Mutating an antibody Fv against a PRC-barrel domain containing protein

The starting design was an antibody Fv modelled against the strands and neighboring loops of a PRC-barrel domain containing protein. Binding effects and structures here are computational predictions, with no experimental measurements behind them.

Target: MTQNVTEDDEGKPIKHGNDKVGRVIDVEHGTAYVDPDPGITETVMSKLGWADRDEDTYPLQEASIETITDDEIRLSE

Starting design: VH: EVQLVESGGGLVKPGGSLRLSCAASGFTFSDYFMHWVRQAPGKGLEWVSSIGKYGKLIYYADSVKGRFTISRDNSGNSLFLQMNSLRVEDTAVYYCARVYIDRINGRTYRIIDNWGQGTLVTVSS VL: QSVLTQTPSASGTPGQRVTISCSGSRSNIGISRPYWFQQFPGAAPQLLIYRNDKRASGVPARFSGSKSDTSASLAISGLRSEDEAHYYCAARQQGSDKMVFGGGTKVTVL

Backbone model:
Amino acid sequence: MTQNVTEDDEGKPIKHGNDKVGRVIDVEHGTAYVDPDPGITETVMSKLGWADRDEDTYPLQEASIETITDDEIRLSE
Amino acid sequence: EVQLVESGGGLVKPGGSLRLSCAASGFTFSDYFMHWVRQAPGKGLEWVSSIGKYGKLIYYADSVKGRFTISRDNSGNSLFLQMNSLRVEDTAVYYCARVYIDRINGRTYRIIDNWGQGTLVTVSS
Amino acid sequence: QSVLTQTPSASGTPGQRVTISCSGSRSNIGISRPYWFQQFPGAAPQLLIYRNDKRASGVPARFSGSKSDTSASLAISGLRSEDEAHYYCAARQQGSDKMVFGGGTKVTVL
């Protein structure tokens, strides 16, 4: 369990490069659930596997996480 | 039997403060997001504030930002709204509302499924 | 002003079908599944419809919801006197846990 998301990560912004693309709105069983920012591009949504889902929030795949800091979750390139 | 009971409303002058409470019973409070929603007399519903399960994700309506503070005590099954610098336009019945998180096939749906009966706040000279 | 636009009133005679519309935007109804709440005078709102078209527990089948693009609709078929109430649509606003509501529709049974 080297990169498990915890309850302490609730509310953290999700970054792709310098861009905020969403925010953690819930954490359950080590999975972050993300509300995408209004300006997120279809390219980034597709990269995260979100483009084919009809739901309010999206699970963030562990493989998409590069690092978790005190202030944010950074996506891998 | 889910129950949400608001208290702490009353008459207060502009510029004053009130603290609202919402007592939860009949469910595991710490599993649920919570909202405060208000309704001015004879008017519609207006969302006020939201708080996540762990108290770290907090949102406010622009009209109350900087004046109201939402908080929760999960061990005491209670939701709070500290209202400072009250204005006449804050006059309303204040409801707490429970948000059920439904997860189906990796999808997440937020559902407001229960409301309290409300507590009246009147801001008047 | 409400973020979602509802007509303020609708009416029908017993047995008729009444439809209530709710107009929003891409950032709320367009990307989320709307709710409908029923509110009787002096009472708290109660969940009626969630996830576009799912009835809450105990809600009669004569209530139905739908969504098209950025609009939501609630239909009451076989209108009954007990259906006289205010009806509110609601949706989640993208980018936050913020809820947005319609201004409400008063349904009158003639």
């Amino acid at each position: 369990m080297t990169q498990n998301v915890t309850e302490d990560d609730e509310g953290k912004p999700i970054k792709h490069g310098n861009d905020k693309v969403g925010r953690v709105i819930d954490v359950e069983h080590g999975t972050a659930y993300v509300d995408p920012d209004p300006g997120i591009t279809e390219t980034v949504m597709s990269k995260l596997g979100w483009a084919d889902r009809d739901e309010d929030t999206y699970p963030l795949q562990e493989a998409s996480i590069e690092t978790i800091t005190d202030d944010e979750i950074r996506l891998s390139e | 039997e889910v129950q949400l009971v608001e208290s702490g409303g009353g008459l207060v002058k502009p510029g004053g403060s009130l603290r609202l409470s919402c007592a939860a019973s009949g469910f595991t409070f710490s599993d649920y997001f919570m909202h405060w929603v208000r309704q001015a007399p004879g008017k519609g519903l207006e969302w006020v504030s939201s708080i996540g399960k762990y108290g770290k994700l907090i949102y406010y309506a622009d009209s109350v930002k900087g004046r109201f503070t939402i908080s929760r005590d999960n061990s005491g099954n209670s939701l709070f709204l500290q209202m400072n610098s009250l204005r006449v336009e804050d006059t309303a019945v204040y409801y707490c509302a429970r948000v059920y998180i439904d997860r189906i096939n990796g999808r997440t749906y937020r559902i407001i499924d229960n409301w309290g009966q409300g507590t009246l706040v009147t801001v008047s000279s | 002003q409400s973020v979602l636009t509802q007509t303020p009133s609708a009416s029908g005679t017993p047995g008729q079908r009444v439809t209530i519309s709710c107009s929003g935007s891409r950032s709320n109804i367009g990307i989320s599944r709307p709710y409908w709440f029923q509110q009787f005078p002096g009472a708290a709102p109660q969940l009626l419809i969630y996830r576009n078209d799912k009835r809450a527990s105990g809600v009669p089948a004569r209530f139905s919801g739908s969504k098209s693009d950025t609009s939501a609709s609630l239909a009451i078929s076989g209108l009954r006197s007990e259906d006289e109430a205010h009806y509110y649509c609601a949706a989640r606003q993208q980018g936050s846990d913020k809820m947005v509501f319609g201004g409400g529709t008063k349904v009158t049974v003639l």

Numbering is sequential along each chain. Binder residues carry VH or VL, and unlabelled residues belong to the target.

The site was rich in acidic side chains. CDR-H2 sat around E10, with VH K53 and VH K56 forming salt bridges to D26 and D8. VH F33 and VH L57 rested on I25. In CDR-H3, VH R103 paired with D26 and E28, while VH T108 hydrogen bonded backbone to backbone with D56. VL R33 and VL R92 paired with D54 and D35.

The first mutant combined VH G to Q at position 52, T to R at position 108 and R to T at position 110, and was expected to be a much weaker binder. Originally, VH G52 had grazed E10, VH T108 had held the D56 backbone and VH R110 had rested on I25. No reliable pose emerged, so crowding by the larger residues at VH 52 and 108 is only a guess.

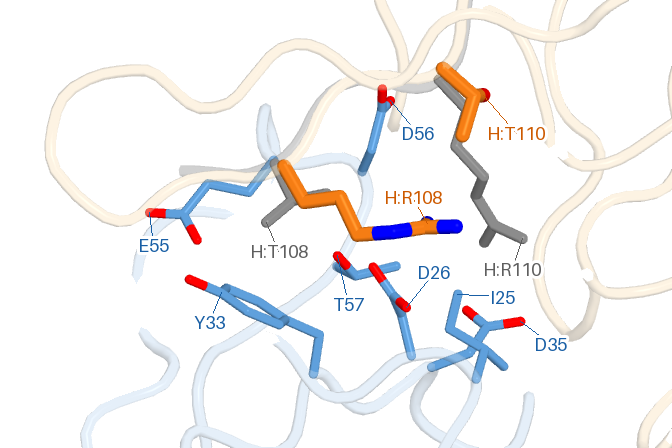
VH T to R at position 108 and R to T at position 110 near I25, D35 and D56, with old side chains gray, new ones orange and target residues blue. Throughout, dashed lines are the polar contacts of just the one model drawn; the text goes by what most predictions agree on, which may be fewer bonds.

With VH K to N at position 56, R to M at position 103 and N to Q at position 105, the modelled interaction got weaker. VH N105 had no steady contact, but the other mutations removed the charges pairing with D8, D26 and E28. That plausibly mattered on an acidic surface, although the mutant's pose was too uncertain to tell.

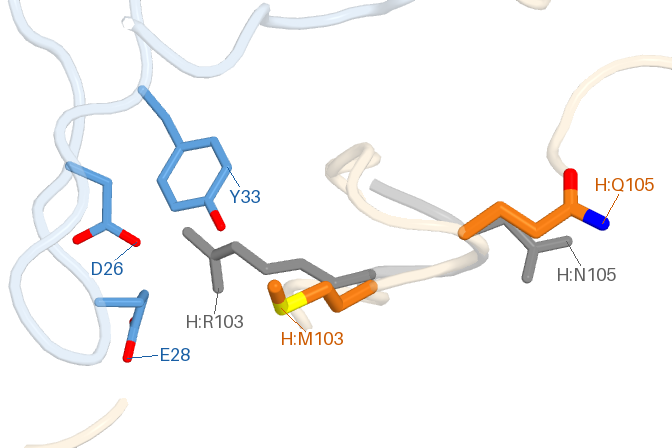
VH R to M at position 103 and N to Q at position 105, shown with D26, E28 and Y33.

VH R to G at position 107 together with VL Q to R at position 94 was predicted to strengthen binding. VH R107 had lain against D54 and E55, whereas glycine only brushed that region, and VL 94 loosened its contact with P38. The gains came nearby: VH T108 added packing on Y33 and a backbone hydrogen bond with T57, and VH N105 bonded to R53. Glycine may have let CDR-H3 settle against the strand. This became the running best.

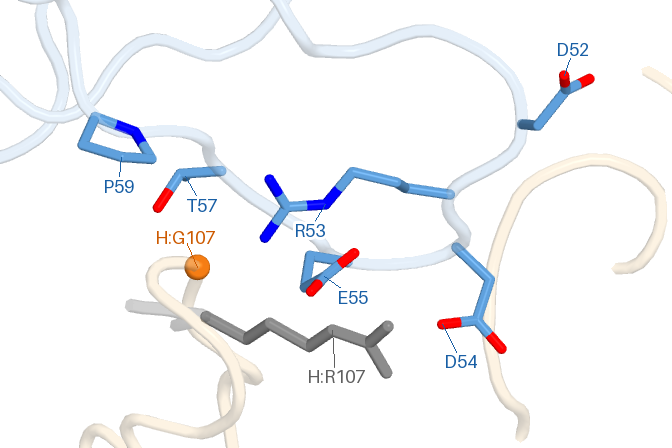
VH R to G at position 107 beside R53, D54, E55 and T57.

The next mutant carried VH F to W at position 33, K to V at position 56 and T to N at position 108, and the modelled interface deteriorated sharply. The old residues had covered I25 and D26, D8 and E10, and Y33, D56 and T57, respectively. Three separate patches were altered at once, and without a dependable pose the loss could not be assigned to any one.

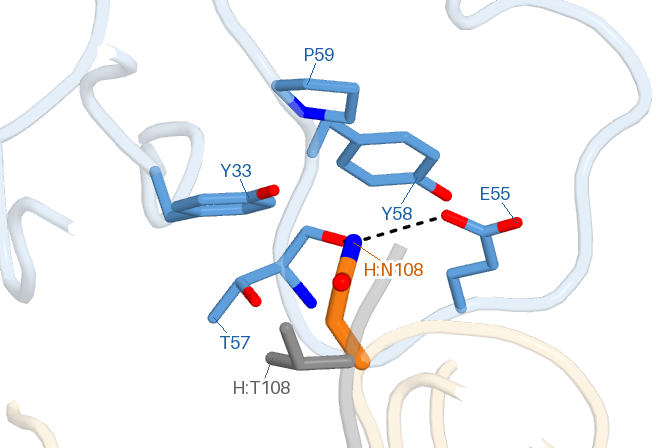
VH T to N at position 108 near Y33, E55 and T57.

VH N to Q at position 105 plus R to E at position 110 left predicted binding about the same, and the running best stayed. Both positions kept their backbone hydrogen bonds, to R53 and D56 respectively, though VH 110 stopped packing on I25. Backbone bonds need no particular side chain, which may explain why even a charge reversal was tolerated here.

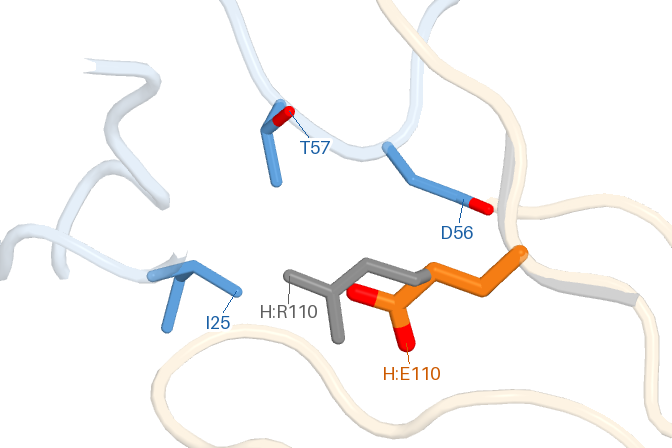
VH R to E at position 110 with I25, D56 and T57.

Pairing VH Y to G at position 54 with VL R to Q at position 94 gave a mutant expected to be a weaker binder. VH Y54 had packed on E7 and E10 and bonded to the V27 backbone, while VL R94 had only skimmed P38. The mutant could not be placed with confidence, leaving the cause open.

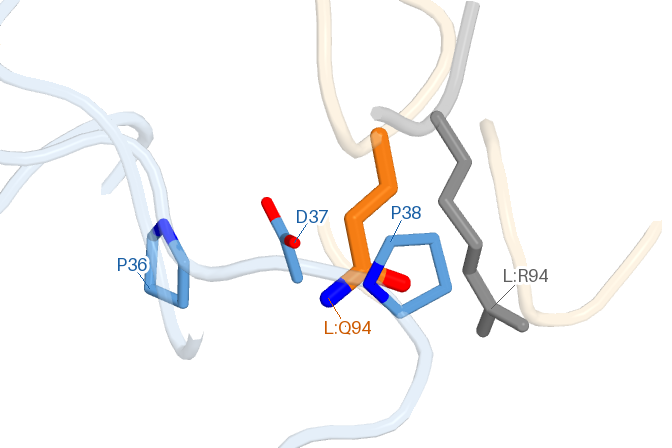
VL R to Q at position 94 near P36, D37 and P38.

After VH I to L at position 101, T to A at position 108 and Y to V at position 109, the modelled interface improved. VH L101 packed on D26 and Y33, where isoleucine had made no steady contact. VH A108 gave up threonine's packing on Y33 but kept the backbone bonds with D56 and T57 and added one to E55. VH V109 lay against E55 and D56, where tyrosine had contacted D54 and E55, and VH R110 gained a salt bridge to D35. Smaller side chains may have let the loop seat more closely. All three mutations were carried forward.

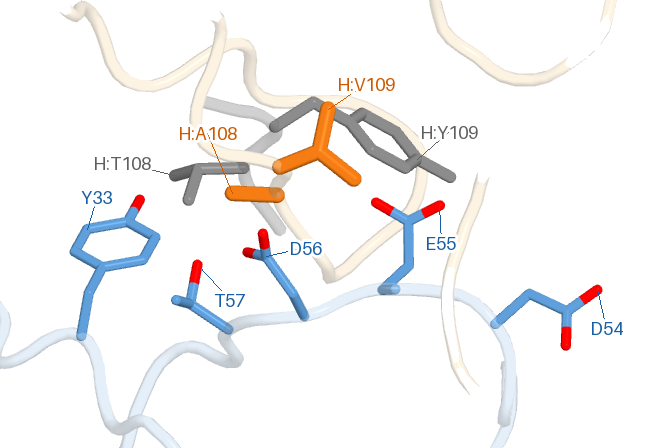
VH T to A at position 108 and Y to V at position 109 along D54, E55, D56 and T57.

VH Y to F at position 59 and VL S to T at position 32 were together predicted to weaken binding. VH 59 only grazed R23 either way, and VL 32 shifted a faint contact from D54 to D56. Elsewhere, hydrogen bonds and salt bridges were exchanged without an obvious net loss, so the contacts did not explain this result.

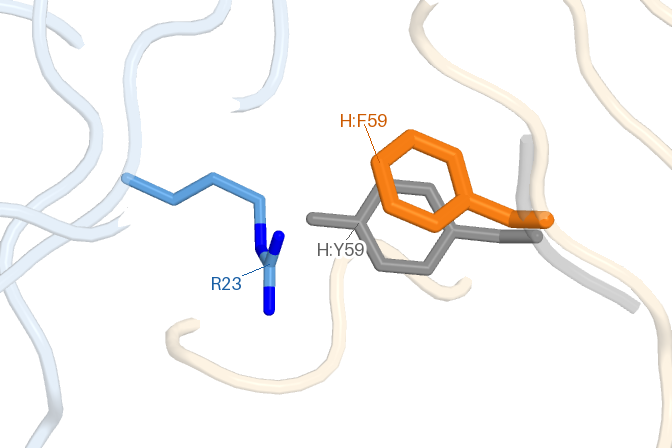
VH Y to F at position 59 beside R23.

The modelled interaction got weaker with VH G to W at position 106 and A to Q at position 108. Tryptophan packed on P59, which glycine had only brushed, and glutamine reached D26 and Y33 while keeping the backbone pairing. However, VH L101 and VH R103 lost their packing on Y33, and VH R103 lost its salt bridge to D26. The longer side chain at VH 108 may have competed with its neighbors for the same surface.

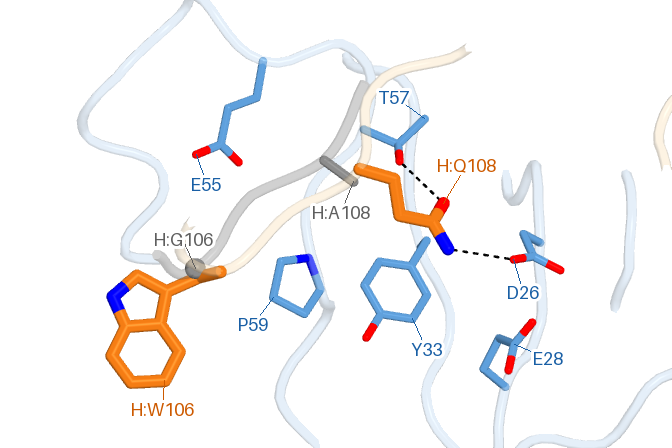
VH G to W at position 106 and A to Q at position 108 with D26, Y33, T57 and P59.

A mutant with VH G to K at position 106, VH R to G at position 110 and VL G to Q at position 95 was expected to be a weaker binder. The lysine found no acidic partner and merely brushed P59. VH G110 kept the backbone bond to D56 but lost the I25 packing and the salt bridges to D35 and D56. VL Q95 lost glycine's backbone bonds with D35 and P36. Loosening the hold on D35 from both chains was a plausible cause.

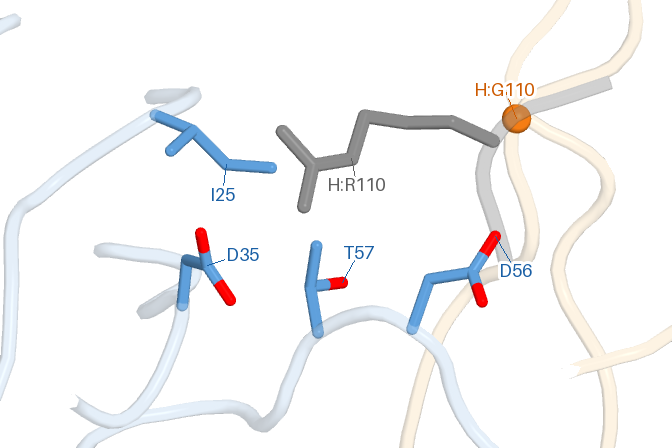
VH R to G at position 110 near I25, D35 and D56.

VH R to Y at position 110, VL R to T at position 33 and VL R to I at position 51 were predicted to weaken binding greatly. All three arginines had made salt bridges: VH R110 to D35 and D56, VL R33 to D52 and E55, and VL R51 to E55. Tyrosine packed on I25 and T57, but threonine made only glancing contacts and isoleucine nothing steady. Packing apparently could not replace so much charge pairing around the acidic loop.

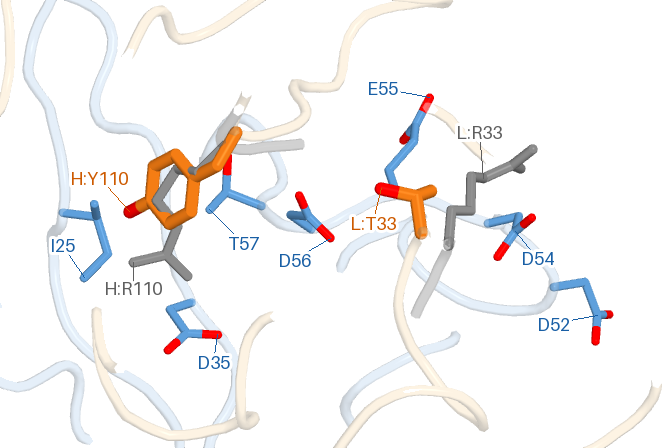
VH R to Y at position 110 and VL R to T at position 33 with D35, D52, E55 and D56.

The modelled interaction was essentially unchanged by VH Y to L at position 54, VL R to P at position 33 and VL R to L at position 92, so they were not kept. VH L54 reproduced tyrosine's contacts with E7 and E10. VL P33 packed on D54 and E55 without arginine's salt bridges, and VL L92 lost the bridge to D56. New contacts from VH K53 and VH R110 may have compensated, and VL R51 was still available to the acidic loop.

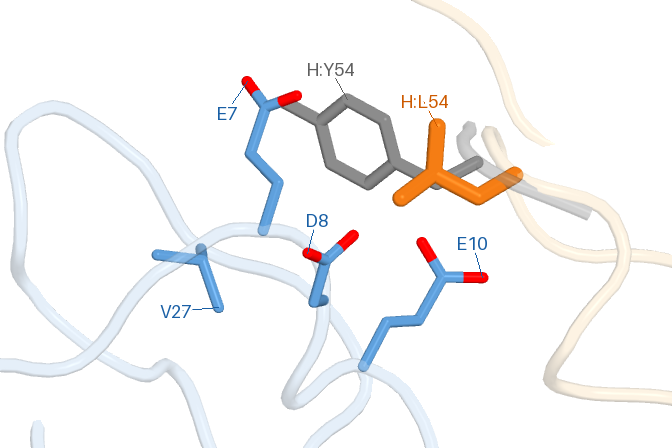
VH Y to L at position 54 beside E7, E10 and V27.

With VH K to N at position 56, VH G to S at position 107 and VL G to K at position 30, the modelled interface deteriorated. Serine gained a hydrogen bond to R53, and VL K30 only skimmed D54, as glycine had. VH N56 lost lysine's packing on D8 and E10 and its backbone bond to E10, while VH Y54 came off E7. A looser CDR-H2 may have outweighed the gain.

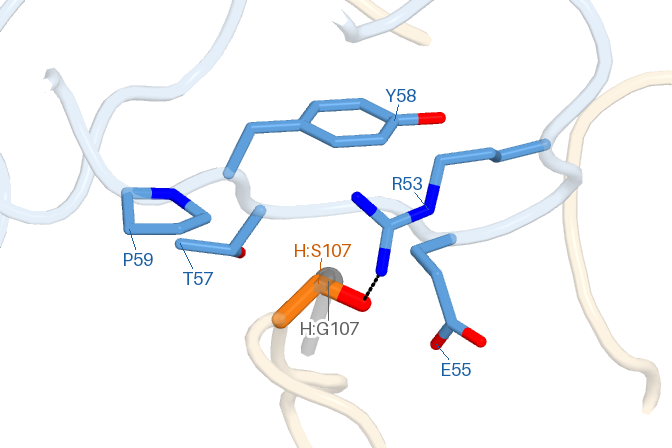
VH G to S at position 107 near R53, E55 and T57.

Combining VH G to S at position 52, Y to G at position 54 and R to K at position 103 produced a mutant expected to be a stronger binder, and it became the running best. Serine hydrogen bonded to E10, which glycine had only grazed. VH G54 shed the ring's packing but kept its backbone bond to E10, although neighboring residues lost theirs. VH K103 preserved the salt bridges to D26 and E28. Glycine at VH 54 had also appeared in a mutant predicted to be weaker, so the accompanying mutations evidently mattered.

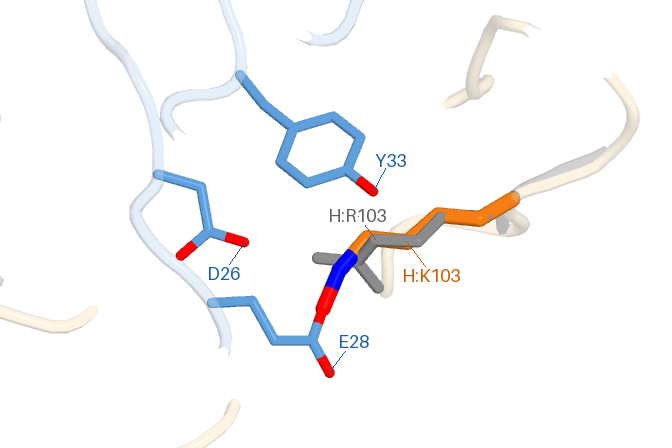
VH R to K at position 103 with D26, E28 and Y33.

VH I to T at position 104 and A to V at position 108 made little difference to predicted binding and were not kept. VH 104 lost only a faint touch on E55. Valine packed on Y33 and T57 but gave up alanine's backbone bonds to E55 and D56, seemingly an even trade.

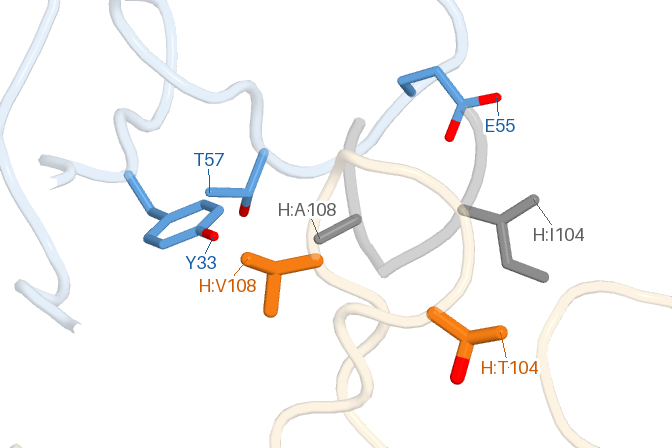
VH I to T at position 104 and A to V at position 108, shown with Y33, E55 and T57.

For VH G to Y at position 54, VH K to T at position 103 and VL R to S at position 94, the modelled interaction got far weaker. Tyrosine regained its packing on E7 and E10, and serine lost arginine's hydrogen bond to the R53 backbone. VH T103 still touched Y33 but could not form salt bridges with D26 and E28. That lost charge was a likely contributor, even though VH K53 picked up E28.

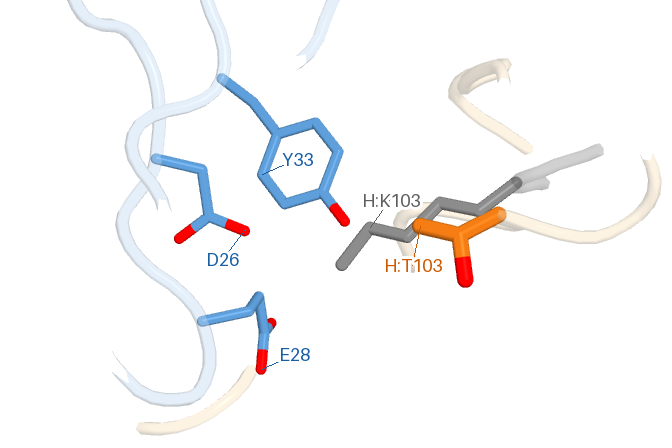
VH K to T at position 103 beside D26, E28 and Y33.

VH L to V at position 101, VL R to I at position 51 and VL R to V at position 94 were predicted to weaken binding. The shorter VH V101 only grazed D26, where leucine had packed on I25 and D26. VL I51 lost the salt bridge to E55, and VL V94 lost the bond to R53, though it also removed a positive charge close to that arginine. Reduced packing and charge pairing could both have contributed.

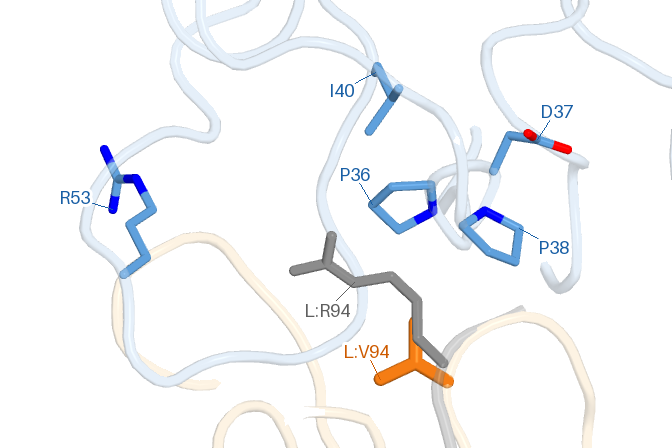
VL R to V at position 94 near P36, P38 and R53.

The modelled interface improved with VH F to W at position 33, Y to I at position 100 and I to R at position 104. Tryptophan packed on I25 as phenylalanine had and added a hydrogen bond to its backbone, which the indole NH can donate. Neither VH I100 nor VH R104 made steady contact, so any effect was probably through loop shape or overall charge. VH K53 gained bonds to E7 and V27, while VH K103 let go of D26. Tryptophan had earlier been part of a much weaker prediction and was never tested alone. All three mutations were kept.

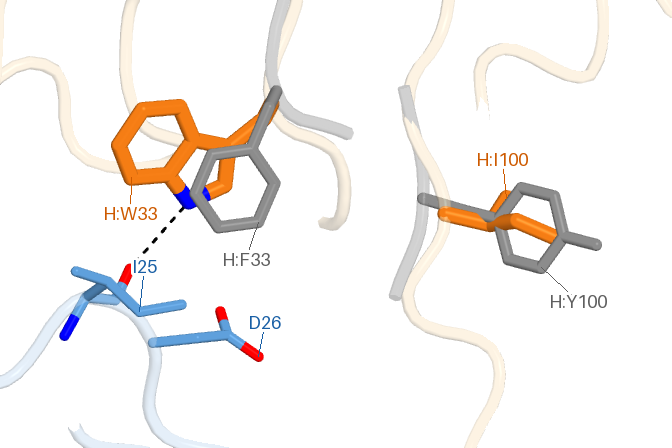
VH F to W at position 33 and Y to I at position 100, shown with I25 and D26.

That mutant was the overall best, with a confidently modelled interface, and was expected to be a much stronger binder than the starting design.

Final design: VH: EVQLVESGGGLVKPGGSLRLSCAASGFTFSDYWMHWVRQAPGKGLEWVSSISKGGKLIYYADSVKGRFTISRDNSGNSLFLQMNSLRVEDTAVYYCARVILDKRNGGAVRIIDNWGQGTLVTVSS VL: QSVLTQTPSASGTPGQRVTISCSGSRSNIGISRPYWFQQFPGAAPQLLIYRNDKRASGVPARFSGSKSDTSASLAISGLRSEDEAHYYCAARQRGSDKMVFGGGTKVTVL

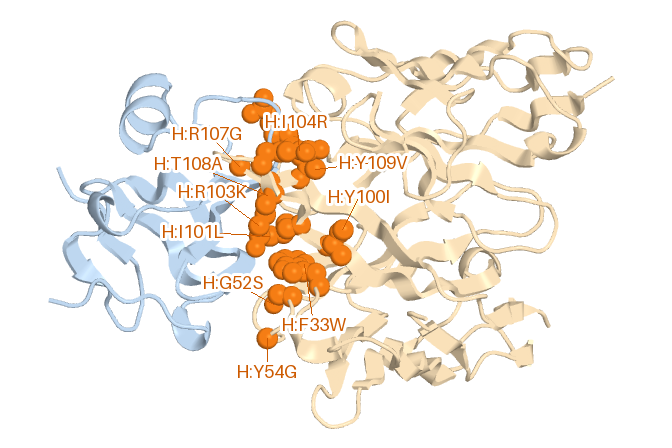
The whole final complex, with the target pale blue, the binder pale orange and side chains that differ from the start as orange spheres.

Overall, the predictions favored positive side chains facing the acidic patches: VH K53 at E7 and D26, lysine or arginine at VH 103 by E28, VH R110 at D35, and VL R33, R51 and R92 around D52, E55 and D56. They also favored packing across I25 and Y33 by VH W33, L57 and L101, hydrogen bonds to E10 from VH S52, G54 and K56, and compact residues at VH 107 to 109, where CDR-H3 paired with the backbone of D56 and T57.

The predictions argued against neutral residues at VH 56, VH 103, VL 51 and VL 94, against replacing the glycine at VH 106, and against anything larger than threonine or valine at VH 108. Some charges at VH 110, VL 33 and VL 92 could be given up without a predicted cost, but removing those at VH 110, VL 33 and VL 51 together was strongly disfavored. Every mutant carried several mutations, so these preferences are inferences from combinations.